Scientist: The target is a plasmid stabilization system protein, and the binder is a nanobody.

Target sequence: MRAKFIAPARREFLKEVVYYNEQEPGLGVQFAQEVEEATARALAFPESGSPVTKSTKRVFVKRFPFSVVYRPDPKGIVVFAVAHHSRKPEYWVPRGLQP

Starting nanobody: EVQLVESGGGVVQPGGSLRLSCAASGFTFSRYSMYWYRQAAGIERELIASINIFGSTEYVKSVKGRFTISRDNSENTMYLQMNSLRAEDTGLYYCAKLDSYSAFASDPSLIMEMYWGQGTLVTVSS

Computed backbone of the complex, before any changes:
């Protein structure tokens, strides 16, 4: 089972890790671990996430105002966003270029 | 080669206890968060407990207060102490490893891969 983060999602994730480490030493590592745990939950049950669009689902990142936005895939999941809850809904839709 | 080997499963009566072990090899155990999953017949595999590299733990509501995850980095082993077992705890118990943030941060492909053990069977029946 694999979670593939597309390039924009990877950039969001790593940017927020840097941001939180700048707020408090070690906080970015805690954020990364909560994203990893959210990813682990989605990989267990790819179909169980909350629907956000026709083809995407989300799982909440604990303790931080973020969600992992993903699509189920035969090999696991594809992550389209590590989305702060204050961002516009569905801002990741152009990233998927869906049919 | 990543290997995860679960042991300690068995048959117990309701209210009983079991201690599961996960022997890990093929990676630097102390650098990874570790997970316990379970799968009952006809149900999707569910994450039930996690422990991070600092020893912080998380549990799903159905096991919180009854199960305790722990790790021994010197023995490359993770444990699940299961107390107050119920019939609904019956299933295959898997340990799992997910590649950490630090493992892929320098890799442009950005793939987190989950590795699973073979599972150990827990049966709770009177």
């Amino acid at each position: 089972m694999r979670a593939k983060f597309i390039a924009p999602a990877r950039r969001e994730f790593l940017k927020e890790v840097v941001y939180y480490n700048e707020q408090e030493p070690g906080l970015g590592v805690q954020f990364a671990q909560e994203v990893e745990e959210a990813t682990a939950r989605a990989l267990a049950f790819p179909e169980s996430g909350s629907p956000v669009t026709k083809s995407t689902k989300r799982v909440f990142v604990k303790r931080f105002p973020f969600s992992v936005v993903y699509r189920p895939d035969p090999k696991g999941i594809v992550v389209f966003a590590v989305a702060h809850h204050s961002r516009k809904p569905e801002y990741w839709v152009p990233r998927g270029l869906q049919p | 080669e990543v290997q995860l080997v679960e042991s300690g499963g068995g048959v117990v009566q309701p209210g009983g206890s079991l201690r599961l072990s996960c022997a890990a090899s093929g990676f630097t155990f102390s650098r990874y968060s570790m997970y316990w999953y379970r799968q009952a017949a006809g149900i999707e595999r569910e994450l039930i407990a996690s422990i991070n590299i600092f020893g912080s733990t998380e549990y799903v509501k159905s096991v919180k207060g009854r199960f305790t995850i722990s790790r021994d980095n010197s023995e490359n082993t993770m444990y699940l102490q299961m107390n107050s077992l119920r019939a609904e705890d019956t299933g295959l118990y898997y340990c799992a490893k997910l590649d950490s943030y630090s493992a892929f941060a320098s890799d442009p492909s950005l793939i987190m891969e989950m590795y699973w053990g073979q599972g150990t069977l827990v049966t709770v029946s009177s």

With each chain numbered sequentially, where is the site?

Colleague: It spans the target's N-terminal strand and two helical stretches, one bearing Arg10 and Phe13, the other Glu36, Glu37 and Ala40. All structures and binding effects here are computed predictions, not experimental measurements.

Scientist: The first round changes the nanobody's CDR3 loop with Leu98Tyr, Asp99Lys and Leu110Ile. What happens?

Colleague: Leu98 rests against target Glu36, Thr39 and Ala40, and Asp99 grazes that Glu36. Leu110 pairs its backbone with target Phe5 and contacts target Arg10. Computed binding goes down sharply, leaving no reliable pose. Tyrosine may crowd the helix, but the three effects cannot be separated.

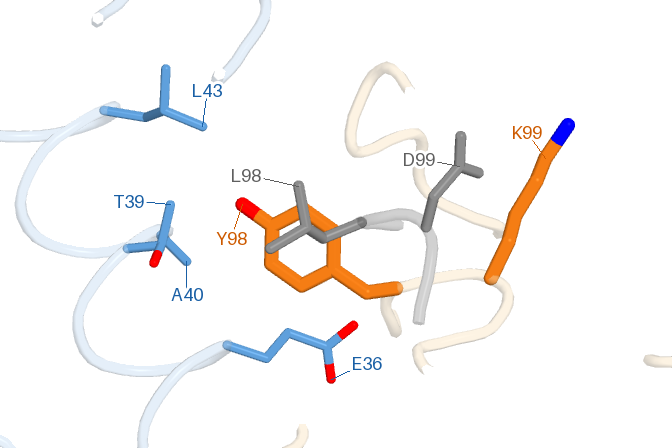
Leu98Tyr and Asp99Lys near target Glu36, Thr39 and Ala40, with old side chains gray, new ones orange and target residues blue. Throughout, dashed lines are the polar contacts of just the one model drawn; the discussion ignores those that don't recur across predictions.

Scientist: Back on the starting design, what about Asp99Ile with Tyr101Glu?

Colleague: Asp99 has only its glancing contact, while Tyr101 touches target Phe13, Leu14, Val17 and Ala32 and hydrogen-bonds through its backbone to target Glu36. Computed binding is about level, so neither is kept. Neither new residue holds a contact, but the pose shifts and binder Ser33 bonds to target Glu37, which may compensate.

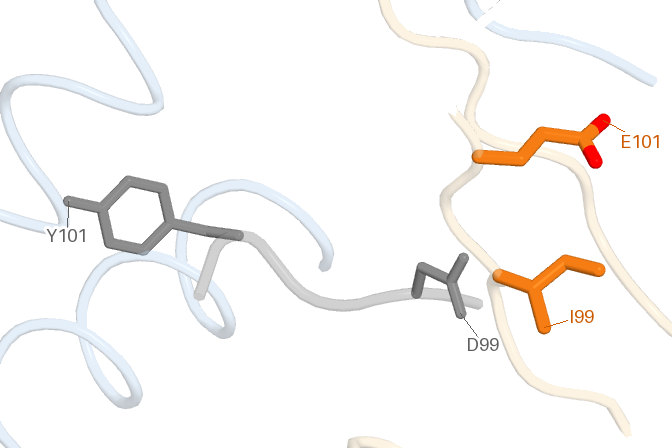
The binder replacements Asp99Ile and Tyr101Glu.

Scientist: How do Ser50Lys and Glu58His fare in CDR2?

Colleague: Ser50 hydrogen-bonds to target Glu37. Glu58 forms a salt bridge with target Lys62, though it lies near the target's like-charged Glu34 and Glu37. The modelled interaction gets weaker. Lys50 gains a salt bridge to target Glu37, which His58 only brushes. Losing the bridge to Lys62, along with some CDR3 packing, may outweigh that gain.

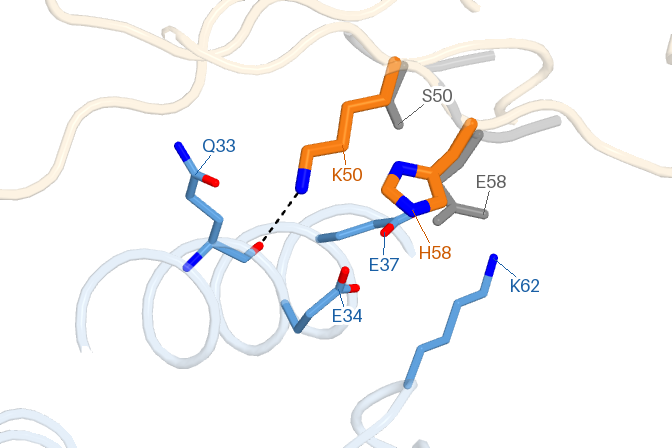
Ser50Lys and Glu58His with target Glu34, Glu37 and Lys62.

Scientist: What follows from Ser33Ala in CDR1, plus Ala105Leu and Met114Ala in CDR3?

Colleague: Ser33 skims target Glu36, and the Ala105 backbone bonds to target Arg10. Met114 pairs its backbone with target Met1 and leans on target Ala40. This variant is expected to be a much weaker binder, with no dependable placement. Lost methionine packing or crowding by leucine could be responsible.

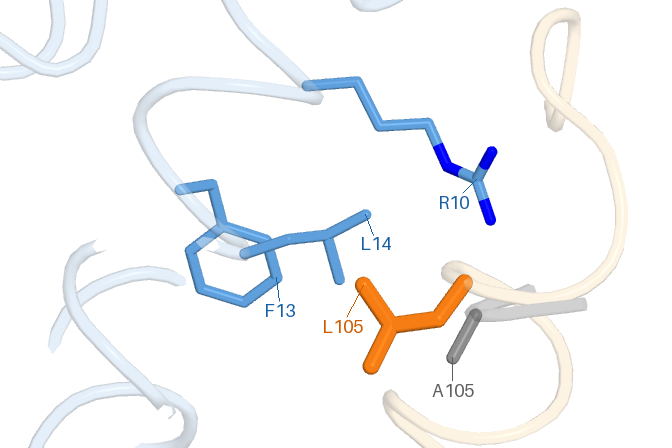
Ala105Leu beside target Arg10, Phe13 and Leu14.

Scientist: And Ile111Gln alone, in CDR3?

Colleague: Ile111 lies against Arg2 and Lys4 on the target strand. The modelled interaction is essentially unchanged, so isoleucine stays. Glutamine hydrogen-bonds to that Arg2 and still contacts Lys4, suggesting that these long, charged side chains accept either a polar or a hydrophobic neighbor.

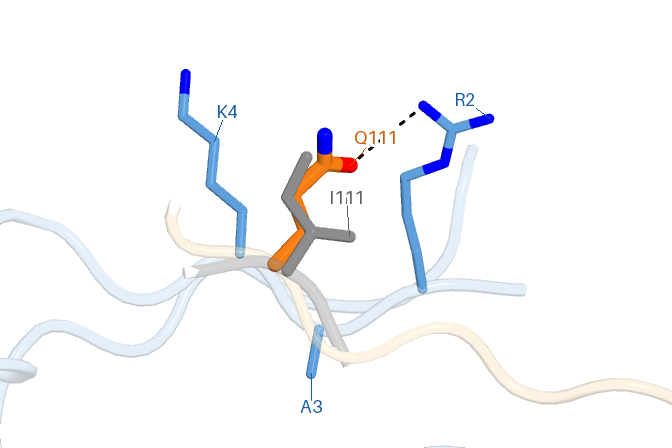
Ile111Gln alongside target Arg2, Ala3 and Lys4.

Scientist: What does Leu98Glu do by itself?

Colleague: It replaces the leucine lying on target Glu36, Thr39 and Ala40, and is predicted to destabilize the complex greatly. No trustworthy pose emerges. The likely cause is a negative charge placed in a partly nonpolar spot beside the target's own glutamate.

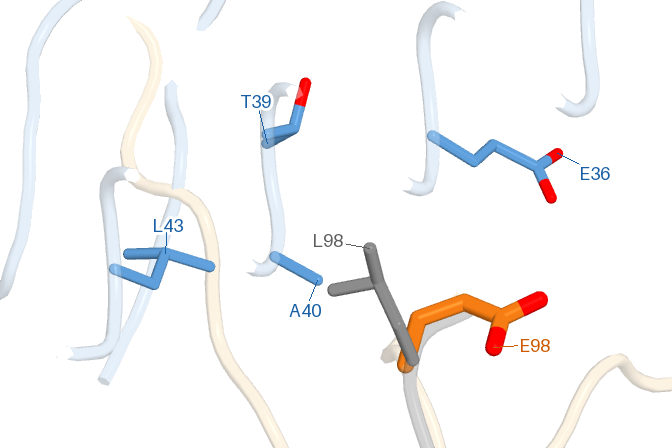
Leu98Glu with target Glu36, Thr39, Ala40 and Leu43.

Scientist: Suppose Leu98Tyr comes with Met112Val, also in CDR3?

Colleague: Leu98 contacts the target helix, while Met112 pairs its backbone with target Ala3 and reaches target Phe5, Phe13 and Thr39. The modelled interaction gets far weaker, and the pose is uncertain. Valine may be too short to span strand and helices, though Leu98Tyr, shared with the first round, could explain both results.

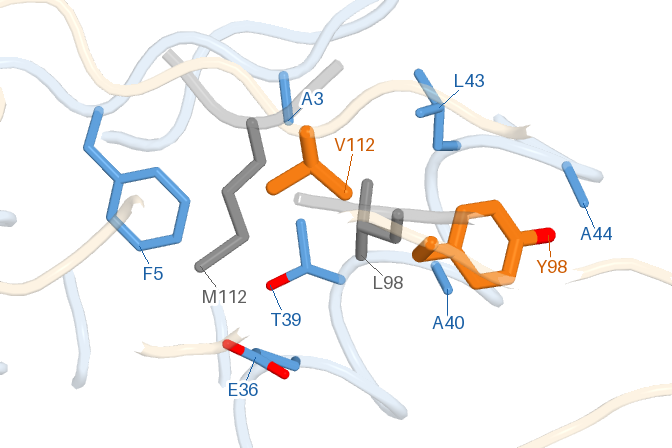
Leu98Tyr and Met112Val among target Ala3, Phe5, Glu36 and Thr39.

Scientist: What about Glu58Arg with Met112Asp?

Colleague: Glu58 bridges to target Lys62, and Met112 nestles against target Phe5 and Phe13. Computed binding goes far down, with no clear docking arrangement. Burying aspartate among aromatic rings is probably costly, and arginine might repel the lysine, but neither is tested alone.

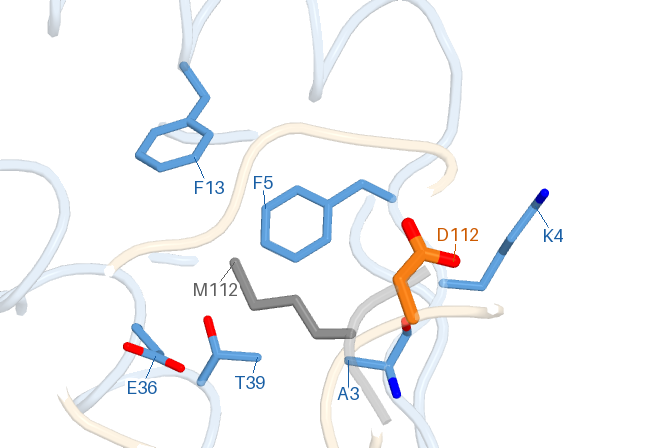
Met112Asp near target Ala3, Phe5, Phe13 and Thr39.

Scientist: How does the single CDR1 replacement Tyr35Val turn out?

Colleague: Tyr35 covers target Glu37 and Ala40. The valine variant is expected to be a far weaker binder and cannot be placed reliably. A short, branched side chain presumably cannot reach the helix as the ring does.

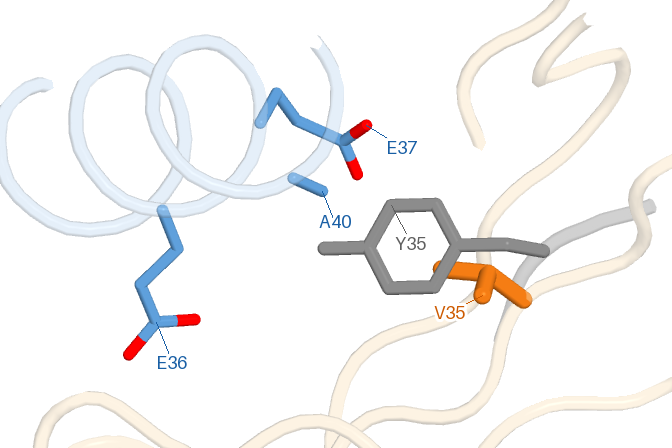
Tyr35Val facing target Glu36, Glu37 and Ala40.

Scientist: And Tyr35Arg, Leu98Pro and Ser100Asp together?

Colleague: Tyr35 and Leu98 both touch target Ala40, while Ser100 in CDR3 grazes target Glu36. The combination is predicted to destabilize the complex severely, and yields no credible pose. Two packing side chains change at once, proline may distort the loop, and aspartate may be repelled by the acidic helix.

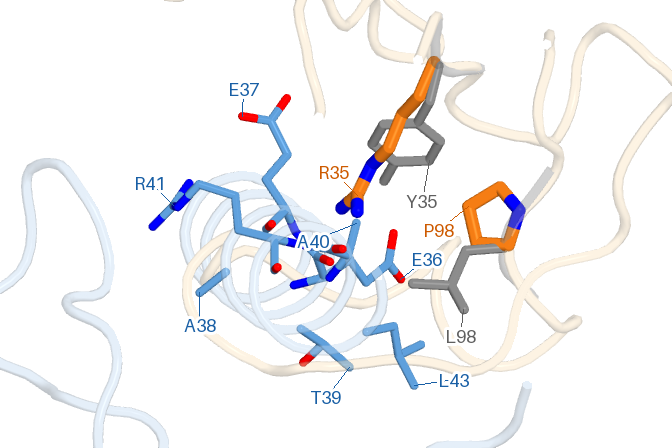
Tyr35Arg and Leu98Pro with target Glu36, Glu37, Thr39 and Ala40.

Scientist: The start is still the running best. What does Ser106Thr do?

Colleague: Ser106, in CDR3, has no persistent contact with the target. Computed binding goes up, and this becomes the running best. Threonine makes no lasting contact either, and binder Leu98 loses its packing against target Ala40, so the contacts do not explain the gain.

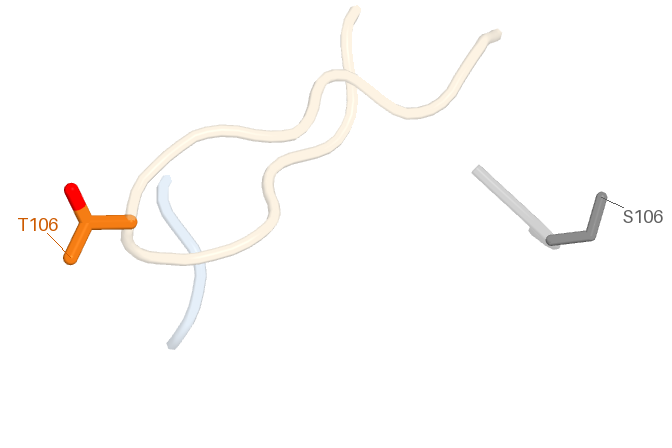
The binder replacement Ser106Thr.

Scientist: With Thr106 carried forward, what comes of Pro108Asp, Glu113Asp and Met114Tyr in CDR3?

Colleague: Pro108 has no regular partner, Glu113 forms a salt bridge with target Arg2, and Met114 engages target Met1 and Ala40. The modelled interaction gets stronger, and all three are kept. Asp108 brushes target Ala7 and Arg10, and Asp113 touches Arg2 without the bridge. Tyr114 lacks the backbone bond but lies against target Met1, as binder Tyr37 now does. That packing may help, as may a new bond from binder Asn52 to target Glu37, but no single replacement can take the credit.

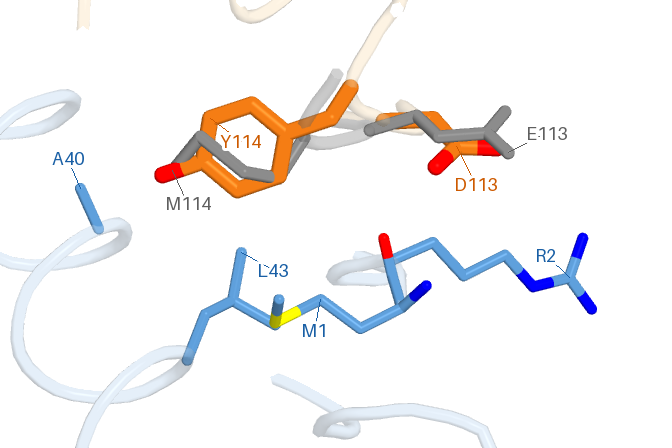
Glu113Asp and Met114Tyr around target Met1, Arg2 and Ala40.

Scientist: From there, what about Glu58Tyr, Asp108Pro and Met112Asp?

Colleague: Glu58 now bridges to target Arg41 and Lys62, Asp108 has its light contacts, and Met112 still sits against target Phe5 and Phe13. Computed binding goes down steeply, with no settled pose. The recurrence of Met112Asp suggests a poorly tolerated buried charge, although removing the salt bridges could contribute.

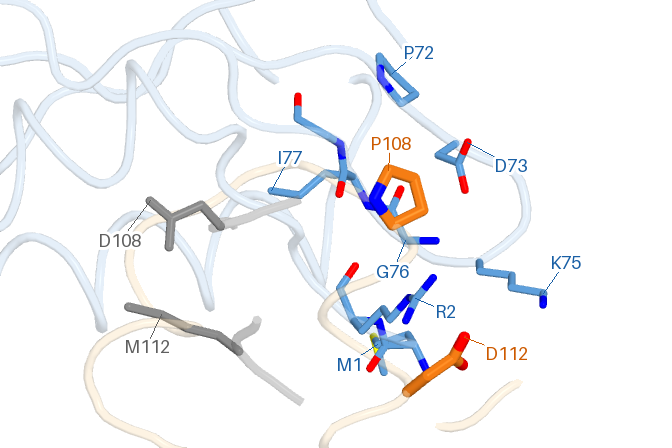
Met112Asp and Asp108Pro, with target residues including Met1, Arg2 and Pro72.

Scientist: How do Ser102Tyr and Asp107Tyr fare in CDR3?

Colleague: In the running best, Ser102 hydrogen-bonds to target Arg10 and Asp107 forms a salt bridge with target Lys4. The pair is predicted to destabilize the complex. Tyr102 rests on that arginine, while Tyr107 scarcely reaches target Ala7. Ring packing seems a poor exchange for polar bonds to these basic residues.

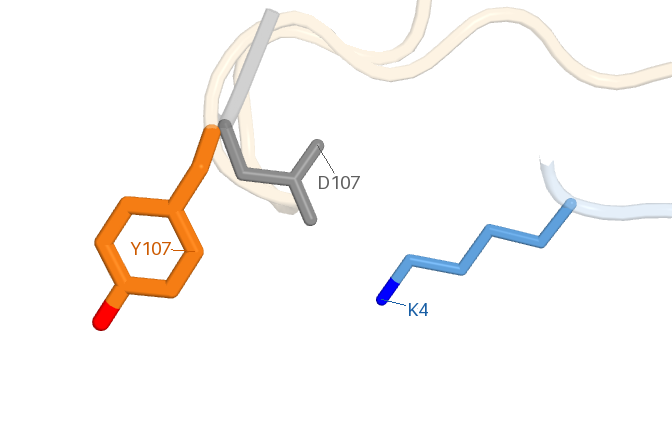
Asp107Tyr with target Lys4.

Scientist: What happens with Thr106Gly?

Colleague: Thr106 has no consistent target partner. Computed binding hardly moves, and threonine stays. Glycine has no partner either, and binder Ser102 loses its bond to target Arg10. The earlier gain therefore seems not to require threonine's particular side chain.

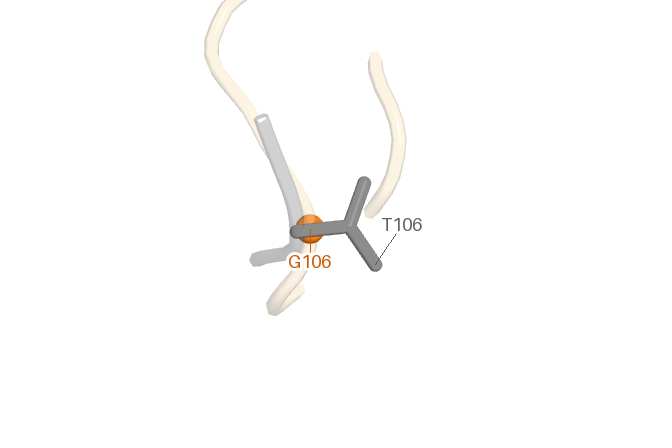
The binder replacement Thr106Gly.

Scientist: And Ser100Ala with Asp113Glu?

Colleague: Ser100 now makes no sustained contact, and Asp113 lies against target Arg2. This design is expected to be a stronger binder and becomes the running best. Ala100 has no regular partner and Glu113 still touches Arg2, but binder Tyr114 gains a backbone hydrogen bond with target Met1. Better strand pairing is a plausible reason, arising from either replacement or both.

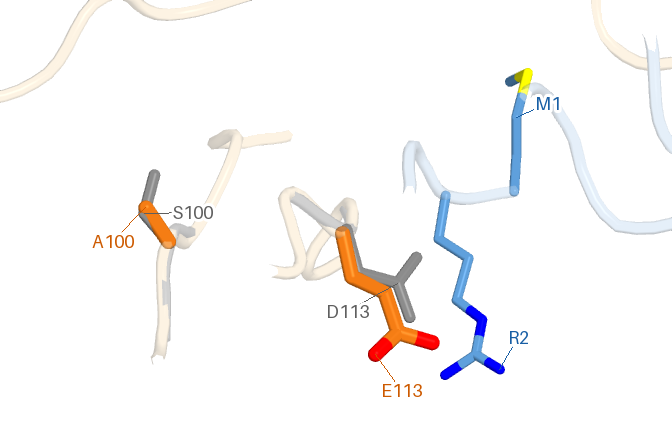
Ser100Ala and Asp113Glu with target Met1 and Arg2.

Scientist: On that design, what do Ser33Ile and the CDR2 replacement Ile53Asn do?

Colleague: Ser33 hydrogen-bonds to target Gln33, and Ile53 leans on the same residue. The modelled interaction stays about as strong, so neither is adopted. Ile33 contacts target Gln33, Glu36 and Glu37, while Asn53 only skims the glutamine. New packing may offset what is lost.

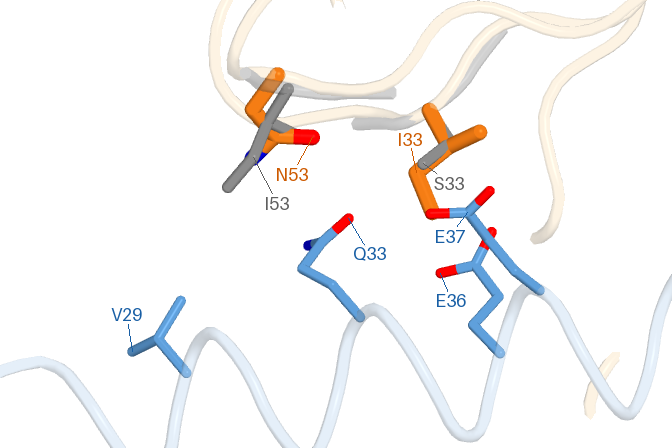
Ser33Ile and Ile53Asn near target Gln33, Glu36 and Glu37.

Scientist: What about Ser33Asn with Phe54Gly?

Colleague: Ser33 bonds to target Gln33, and Phe54 in CDR2 covers target Gln30 and Gln33. Computed binding remains similar, and the running best stands. Asn33 hydrogen-bonds to target Glu36, while Gly54 holds no contact. Either the ring contributes little or the asparagine makes up for it.

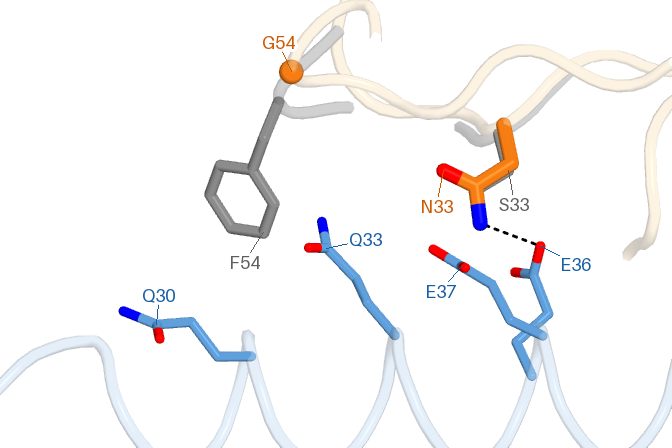
Ser33Asn and Phe54Gly beside target Gln30, Gln33 and Glu36.

Scientist: How does a round with Ile53Thr, Glu58Asp and Glu113Gln go?

Colleague: Ile53 touches target Gln33, Glu58 bridges to target Lys62, and Glu113 contacts target Arg2. The modelled interaction gets weaker. Thr53 adds a hydrogen bond to Gln33 and Gln113 keeps its contact, but Asp58 loses the bridge, and binder Asn52 no longer bonds to target Glu37. Aspartate may be too short to reach the lysine, though its effect is not isolated.

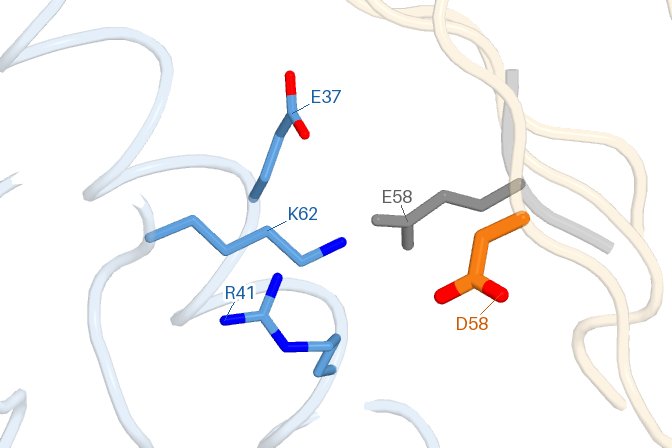
Glu58Asp with target Glu37, Arg41 and Lys62.

Scientist: Which design is best overall?

Colleague: The one carrying Ser100Ala, Ser106Thr, Pro108Asp and Met114Tyr, with position 113 back to glutamate. It is expected to be a much stronger binder than the start, and its interface is predicted with confidence.

Its sequence: EVQLVESGGGVVQPGGSLRLSCAASGFTFSRYSMYWYRQAAGIERELIASINIFGSTEYVKSVKGRFTISRDNSENTMYLQMNSLRAEDTGLYYCAKLDAYSAFATDDSLIMEYYWGQGTLVTVSS

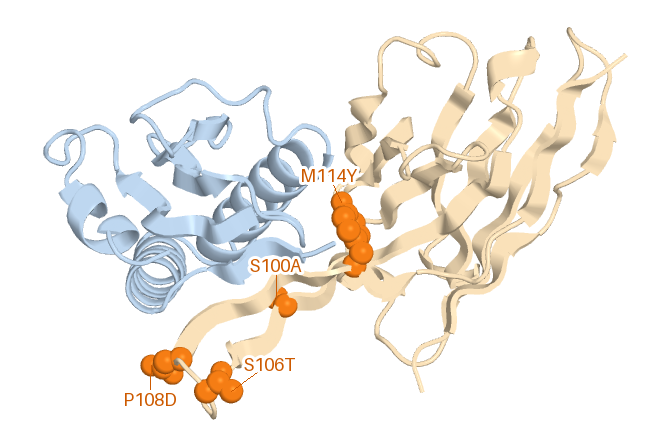
The final complex, with the target pale blue, the binder pale orange and side chains differing from the start as orange spheres.

Scientist: So what does this target want from a binder?

Colleague: The predictions favor a CDR3 that runs along the target's N-terminal strand, with binder Leu110, Met112 and Tyr114 making backbone bonds to target Phe5, Ala3 and Met1. A long hydrophobic side chain at binder 112 appears to suit target Phe5 and Phe13. Against the acidic helix, single replacements give the clearest evidence, favoring the binder's aromatic Tyr35 over valine and its nonpolar Leu98 over glutamate.

Around that core, grouped replacements suggest keeping polar partners for the target's basic residues: binder Glu58 for Lys62, Asp107 for Lys4 and Ser102 for Arg10. Binder positions 33, 54, 101 and 111 look more tolerant. The predictions disfavor shrinking binder 35, placing acids at 98 or 112, and trading the surrounding polar bonds for bulky rings.